The target was an F-93 winged-helix domain-containing protein from Halobacteria, or possibly one domain of it: MALVDERKVQVLDYIHDNEPITGYDIASDKDNDIDYTQSYIYDVLGELEDEGMIEVADREPEGRKRVHYQLTENGRLLLEALDRIDP

The starting design was a 90-residue minibinder: NRKLSIEELKRIVLPILESGSLDPEAIAILKEEVPDNTYNFLYFLLQAGREKRRELLKNPSPESRAKLERMTERFKRAAVSVLEQWEEQQ

A model of the two together, with the target as the first chain:
């Protein structure tokens, strides 16, 4: 049984397809494939950042209030290993 | 904190990815040697690699064996990357 929640992989997939993206956009998209409550999405993002799977992308020059996330090299390598994305 | 070199840790992790055999003694050494976030990532790779290996060998073919080789190399690359990233942070 895997220690990493499959739902974390789903969040990584979504970020890969939509990066750079905010947590608000992920949590607000009712049509995404992620079966989590909105509050859980923010917790998952914090965990993924702590684990080194995602990182903050550069903010827009006009100082937007929300930060955008993107995959790190490790996040991308995990998805590649899981055959979720091509190298 | 770490008692083993990064190269010694690779010698523990990479054979598990190649064989799909989750040696409990090797797993315990990894858990002791690396921080929790690195361990969780490595253990996920080891489990996922084992599951993928079992899946591809269930109906073996030249295509599934070629895919298994490519997937195994991807898992190994991910494991090496995370260990080397952790080494740089020390």
């Amino acid at each position: 049984m895997a220690l990493v929640d499959e739902r974390k992989v789903q969040v990584l997939d979504y970020i890969h397809d939509n990066e750079p993206i905010t947590g608000y956009d992920i949590a607000s998209d009712k049509d995404n494939d992620i079966d989590y409550t909105q509050s859980y999405i923010y917790d998952v993002l914090g965990e993924l950042e702590d684990e080194g799977m995602i990182e903050v992308a550069d903010r827009e020059p006009e100082g937007r209030k929300r930060v955008h996330y993107q995959l790190t090299e490790n996040g991308r390598l995990l998805l590649e290993a899981l055959d979720r994305i091509d190298p | 904190n770490r008692k083993l070199s990064i190269e010694e840790l690779k010698r523990i992790v990479l054979p598990i990815l190649e064989s799909g055999s989750l040696d409990p003694e090797a797993i315990a050494i990894l858990k002791e040697e690396v921080p929790d976030n690195t361990y969780n990532f490595l253990y996920f790779l080891l489990q996922a690699g084992r599951e993928k290996r079992r899946e591809l060998l269930k109906n073996p073919s030249p295509e599934s064996r070629a895919k298994l080789e490519r997937m195994t190399e991807r898992f190994k690359r991910a494991a090496v990357s995370v260990l080397e990233q952790w080494e740089e942070q020390q």

The binder met the target with its third and fourth helices. On helix 3, Phe41 and Phe44 lay against a hydrophobic patch formed by the target's Val4, Met53, Leu78 and Leu82. Helix 4 ran along the target helix bearing Asn74, Leu77 and Ala81, while the binder's Lys67 and Arg74 formed salt bridges with target Asp83. All structures and binding effects described here were computed by a predictive model, and none was measured. Each variant was built on the incumbent, the best design up to that point.

The Gln47Lys change was predicted to be neutral for binding. Gln47, on helix 3, had no stable contact with the target, whereas lysine rested against target Leu3. Its long methylene chain can cover a hydrophobic neighbor, but the added contact brought no evident benefit, and the starting design remained the incumbent.

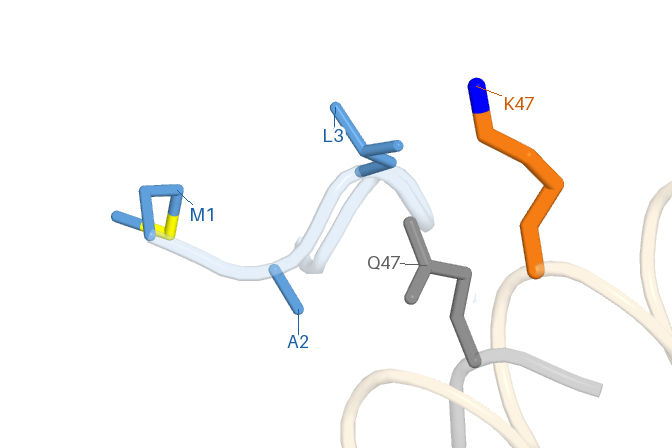
Gln47Lys near target Met1, Ala2 and Leu3, with the old side chain in gray, the new one in orange and target residues in blue. Only one of the repeated predictions is pictured each time, with dashes for its possible hydrogen bonds; the text follows the consensus of the predictions, so the two can differ.

The way I read the prediction, Ala78Phe was a loss for binding. Ala78, on helix 4, had sat against target Leu77. With phenylalanine there, the model could not place the binder reliably, so no new contacts could be interpreted. The ring may have been hard to accommodate in these surroundings, and alanine stayed.

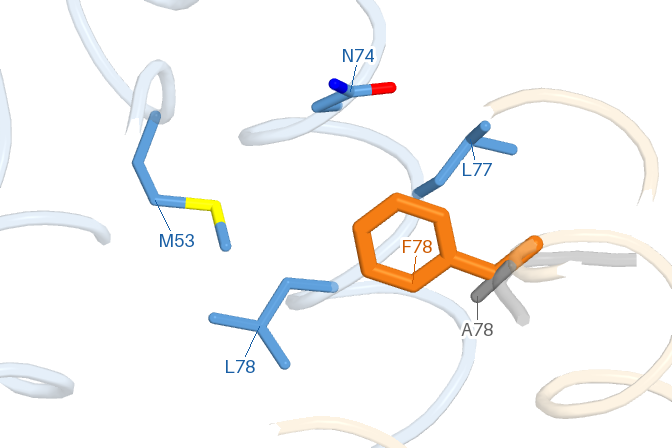
Ala78Phe with target Met53, Asn74, Leu77 and Leu78.

When it came to Gln47Arg, modelled binding stayed about where it was. Arginine reached target Val4, which glutamine had not, while the salt bridge between binder Lys67 and target Asp83 disappeared. As with lysine, a longer, positive side chain found a contact without earning a place in the design.

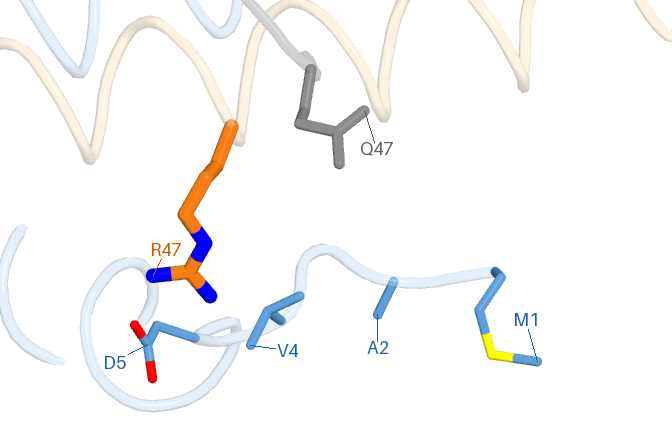
Gln47Arg with target Met1, Ala2, Val4 and Asp5.

Here Glu33Gln/Glu51Asp/Met71Gln raised predicted binding. On helix 3, Glu51 had lacked a steady partner, but the shorter Asp51 hydrogen-bonded to the backbone of target Leu3 and Val4 and lay against Leu3. On helix 4, Met71 had only grazed target Ala81, whereas Gln71 hydrogen-bonded to its backbone. Position 33, on helix 2, engaged the target in neither form. Elsewhere, binder Asn40 met target Glu51, and binder Phe41 left target Leu78.

Exposed backbone offers good partners for polar side chains, so the new hydrogen bonds were a plausible source of the gain, though no mutation could be credited alone. This variant became the incumbent.

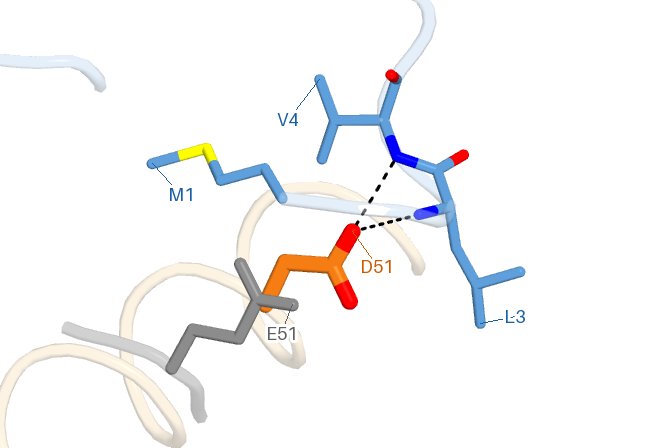
Glu51Asp with target Met1, Leu3 and Val4.

A note on Gln71Glu: computed binding went down sharply. Glutamine's amide can donate a hydrogen bond to a backbone carbonyl, and the similarly shaped glutamate cannot. The bond to target Ala81 vanished, and a negative charge now sat near target Asp83. The lost bond and the repulsion probably both contributed, and Gln71 was retained.

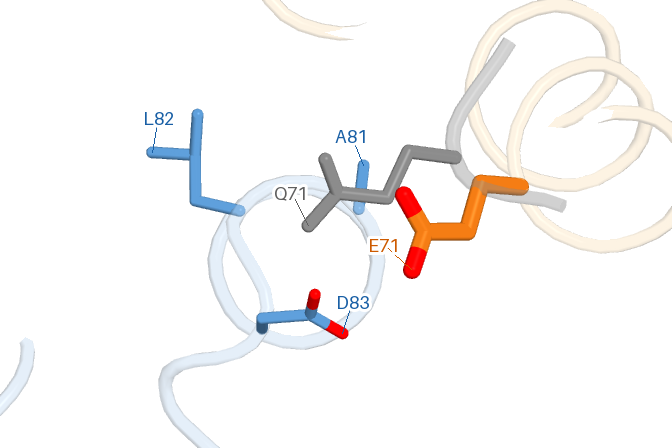
Gln71Glu with target Ala81, Leu82 and Asp83.

Within the binder, Asn37Lys increased predicted affinity for the target. Asn37, early in helix 3, had skimmed target Asp50 and Glu51, while lysine settled against target Gly52. Binder Asn40 gained a hydrogen bond to the backbone of target Asp50, and at target Asn74, packing by binder Val82 replaced a hydrogen bond from binder Ser81. A positive charge may have suited the acidic stretch preceding Gly52, although no salt bridge appeared. Lys37 joined the incumbent.

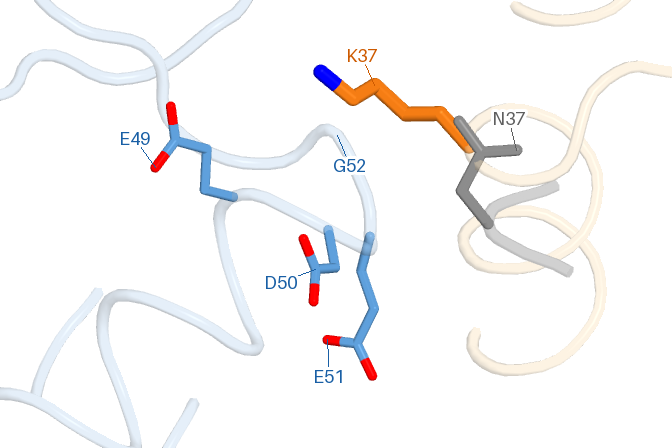
Asn37Lys with target Glu49, Asp50, Glu51 and Gly52.

The Ala78Leu change hurt modelled binding badly. Leucine touched target Asn74 and Leu78 as well as alanine's partner Leu77, and binder Ser81 recovered its hydrogen bond. However, binder Lys37 and Asn40 lost their hold on target Asp50, Glu51 and Gly52. Leucine may have shifted the binder, buying local packing at the expense of contacts farther away. It was discarded.

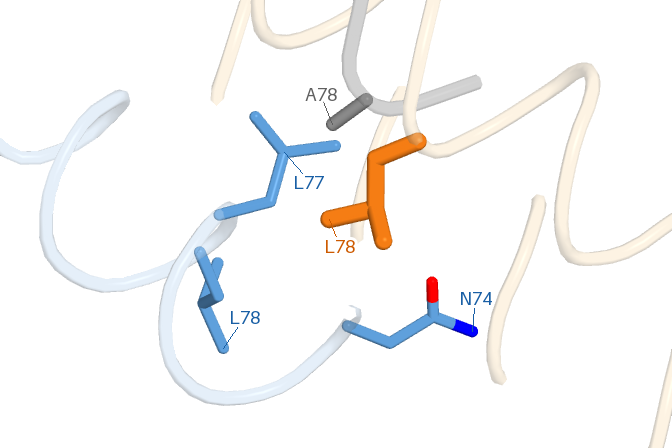
Ala78Leu with target Asn74, Leu77 and Leu78.

As I read the model, Val34Leu was a non-event for binding. Neither side chain made lasting contact with the target from this binder loop. The hydrogen bond from binder Gln71 to target Ala81 dropped out, at no apparent cost, and the incumbent was unchanged.

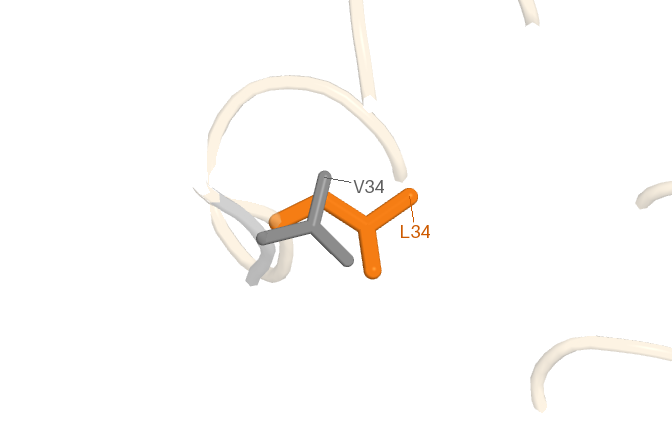
Val34Leu, with no target residue close enough to be drawn.

As for Lys37Arg/Lys67Val/Gln71Glu/Ala78Val, predicted binding got worse. Arg37 kept the contact with target Gly52, Val78 kept that with target Leu77, and binder Phe41 regained target Leu78. Val67 gave up lysine's faint contact with target Asp83. Glu71 forfeited glutamine's hydrogen bonds to target Ala81 and Asp83 and again brought like charges together. Having been harmful alone, it was the likeliest culprit, but the other effects could not be separated. None of these mutations was kept.

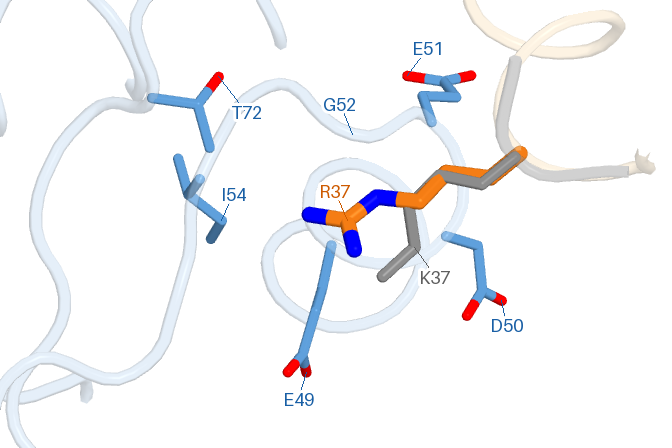
Lys37Arg with target Glu49, Asp50, Glu51, Gly52, Ile54 and Thr72.

Here Lys52Val/Lys58Ala/Ser81His/Val82Ala raised computed binding. On helix 4, Ser81 had only brushed target Asn74 and Leu77, whereas His81 packed against Glu73 and Leu77 and hydrogen-bonded to Asn74. The other mutations reduced contact: Ala82 drew back from target Asn74, Val52 traded lysine's packing on target Leu82 for light touches on Leu3 and Leu82, and Ala58 no longer reached target Met1.

Histidine, with a flat ring and polar nitrogens, seemed well matched to this partly polar, partly hydrophobic surface, though its contribution was not isolated. All four mutations passed into the new incumbent.

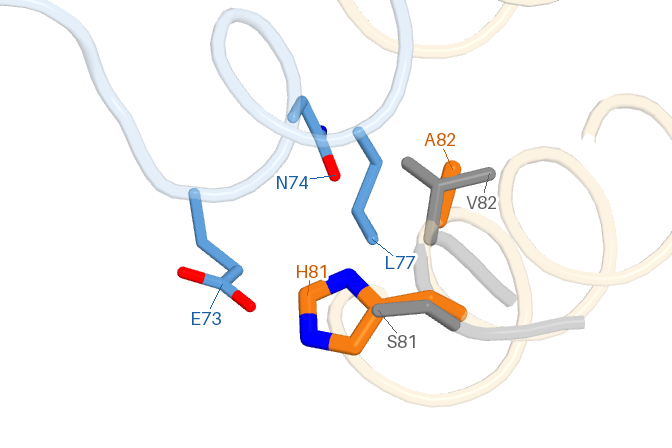
Ser81His/Val82Ala with target Glu73, Asn74 and Leu77.

A note on Phe75Trp/Arg77Phe/Ala78Tyr, all on helix 4: predicted binding stayed roughly put. Trp75 exchanged phenylalanine's packing on target Ala81 and Leu82 for a hydrogen bond to the Ala81 backbone. Phe77 lost arginine's slight contact with target Leu77. Tyr78 spread over target Leu77, Glu80 and Ala81 and hydrogen-bonded to Glu80.

Binder Phe41 and Phe44 gained hydrophobic contacts, but the backbone hydrogen bonds made by binder Asn40 and Gln71 were lost, as was the Lys67 salt bridge. Gains and losses apparently balanced, and the incumbent stood. A large residue could thus be tolerated at position 78, at least in this company.

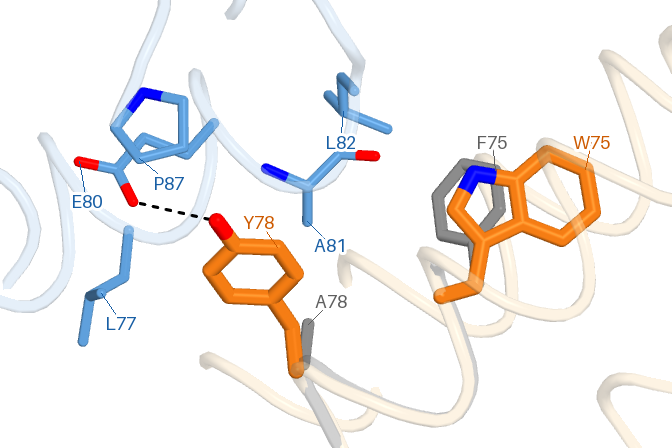
Ala78Tyr/Phe75Trp with target Leu77, Glu80, Ala81, Leu82 and Pro87, the old binder laid onto the new pose.

Within the binder, Arg77Lys left modelled affinity essentially unaltered. Lysine preserved the charge and lay more fully against target Leu77 than arginine had. That small difference seemed to matter little, and Arg77 stayed.

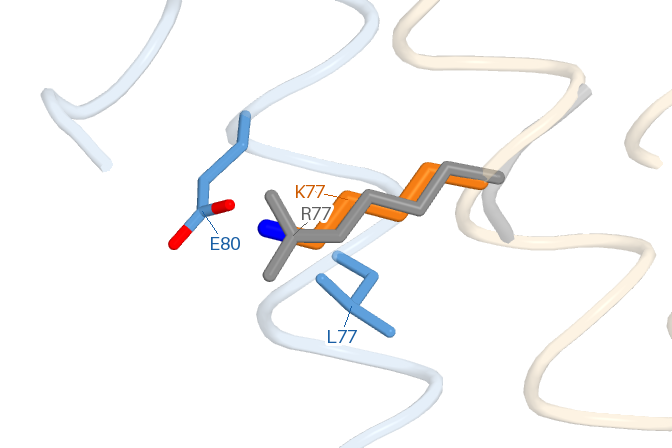
Arg77Lys with target Leu77 and Glu80.

The Gln89Glu change was neutral for predicted binding. Near the end of helix 4, neither residue engaged the target, so the added charge presumably had nothing close by to attract or repel. It was not carried forward.

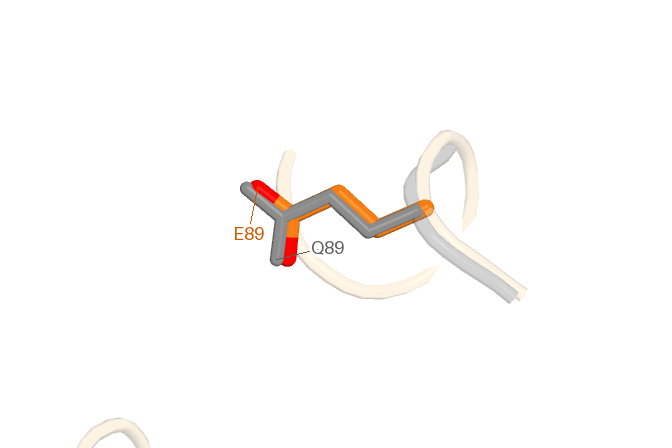
Gln89Glu, with no target residue near enough to be shown.

The way I see the prediction, Glu55Arg was a heavy loss for binding. Glu55, on helix 3, had packed against target Met1 and hydrogen-bonded to its backbone, whereas arginine merely grazed Met1 and Ala2. Binder Arg74 also left target Pro87, although Gln71 gained a hydrogen bond to target Asp83. A carboxylate can accept hydrogen bonds from backbone nitrogen and complement a positive amino terminus, which may explain why reversing the charge was so costly. Glu55 was retained.

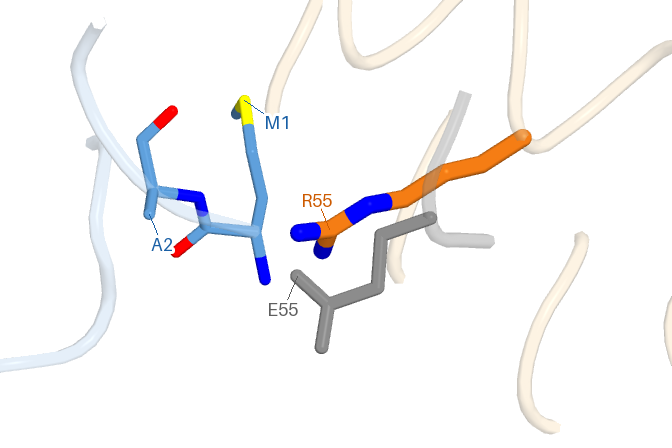
Glu55Arg with target Met1 and Ala2.

When it came to Gln47Tyr, computed binding remained about the same. In this incumbent Gln47 rested on target Val4, and tyrosine lost that contact. Gaining or losing a contact at position 47 evidently made little difference, and glutamine stayed.

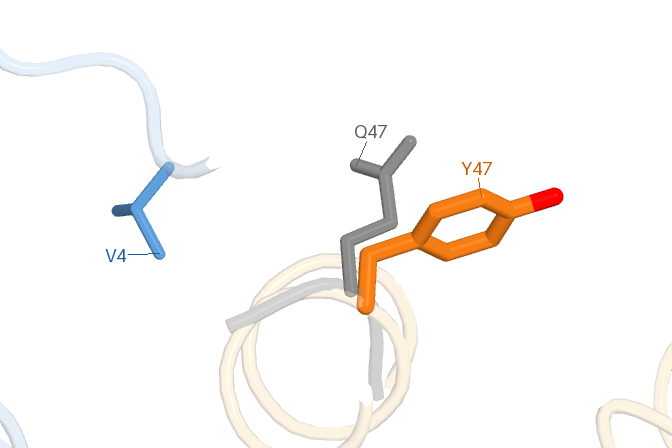
Gln47Tyr with target Val4.

Here Arg50Glu raised predicted binding. Arg50, on helix 3, had made only glancing contact with target Val4, whereas glutamate packed against target Leu3. Binder Gln47 also reached Leu3, and binder Asp51 gained packing on target Ala2 and a hydrogen bond to the Leu3 backbone. Glu50 formed no salt bridge, so it may have helped by letting the target's N-terminal segment settle against the helix. This variant became the incumbent.

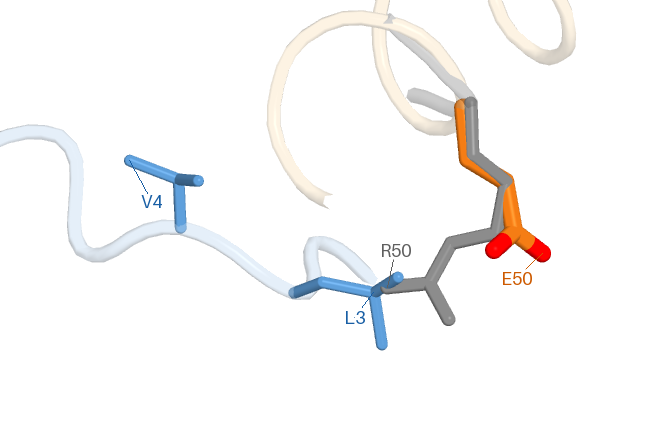
Arg50Glu with target Leu3 and Val4.

A note on Lys37Arg/Phe41Trp/Arg77Trp: modelled binding fell steeply. Trp41 added target Leu78 to phenylalanine's partners, Met53 and Asn74, and Trp77 covered target Leu77 more fully than arginine had. Binder Asp51 and His81 gained contacts too. But Arg37 only skimmed target Gly52 and the nearby acidic residues, binder Asn40 lost target Asp50 and Glu51, and binder Glu50 left target Leu3. The added bulk may have unseated helix 3, though no single mutation could be blamed. The incumbent was kept.

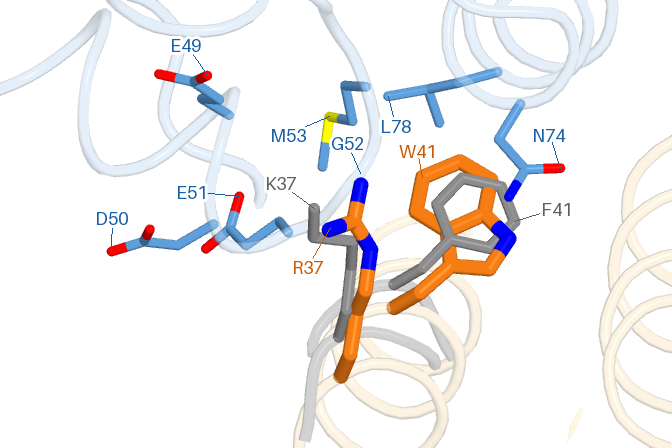
Phe41Trp/Lys37Arg with target Glu49, Asp50, Glu51, Gly52, Met53, Asn74 and Leu78.

The best design overall carried Glu33Gln/Asn37Lys/Arg50Glu/Glu51Asp/Lys52Val/Lys58Ala/Met71Gln/Ser81His/Val82Ala. It had a confidently modelled interface and was predicted to bind far better than the starting design: NRKLSIEELKRIVLPILESGSLDPEAIAILKEQVPDKTYNFLYFLLQAGEDVRRELLANPSPESRAKLERQTERFKRAAVHALEQWEEQQ

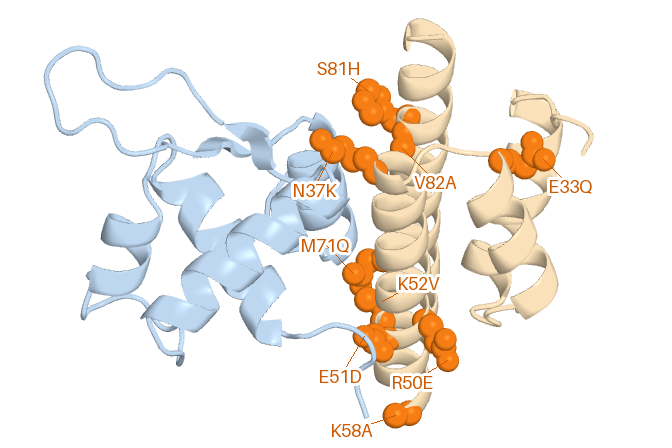
The whole final complex, with the target in pale blue, the binder in pale orange and side chains that differ from the start as orange spheres.

For this target, the predictions favored a hydrophobic center surrounded by polar side chains that engage exposed backbone. The binder's Phe41, Phe44, Phe75 and Ala78 supplied the center, covering target Val4, Met53, Leu77, Leu78, Ala81 and Leu82. At the target's N-terminus, the preferred binder residues were acidic: Glu50 against Leu3, Asp51 bonding to the Leu3 and Val4 backbone, and glutamate over arginine at position 55, although binder Arg54 held the Met1 backbone in the final model.

Beside the target's acidic residues, the predictions favored positive or neutral polar partners. Binder Lys37 and Asn40 served the stretch from target Asp50 to Gly52, while binder Lys67, Gln71 and Arg74 surrounded target Asp83, with Gln71 bonding to the Ala81 backbone. Binder His81 and Gln85 completed the interface around target Glu73, Asn74 and Leu77.

The clearest things to avoid in the binder were glutamate at 71, arginine at 55, and leucine or phenylalanine introduced alone at 78. The substitutions tried singly at 34, 47, 77 and 89 offered little. Extra bulk often added local contacts while costing others across the interface, and no variant that brought in a larger hydrophobic residue was predicted to bind better.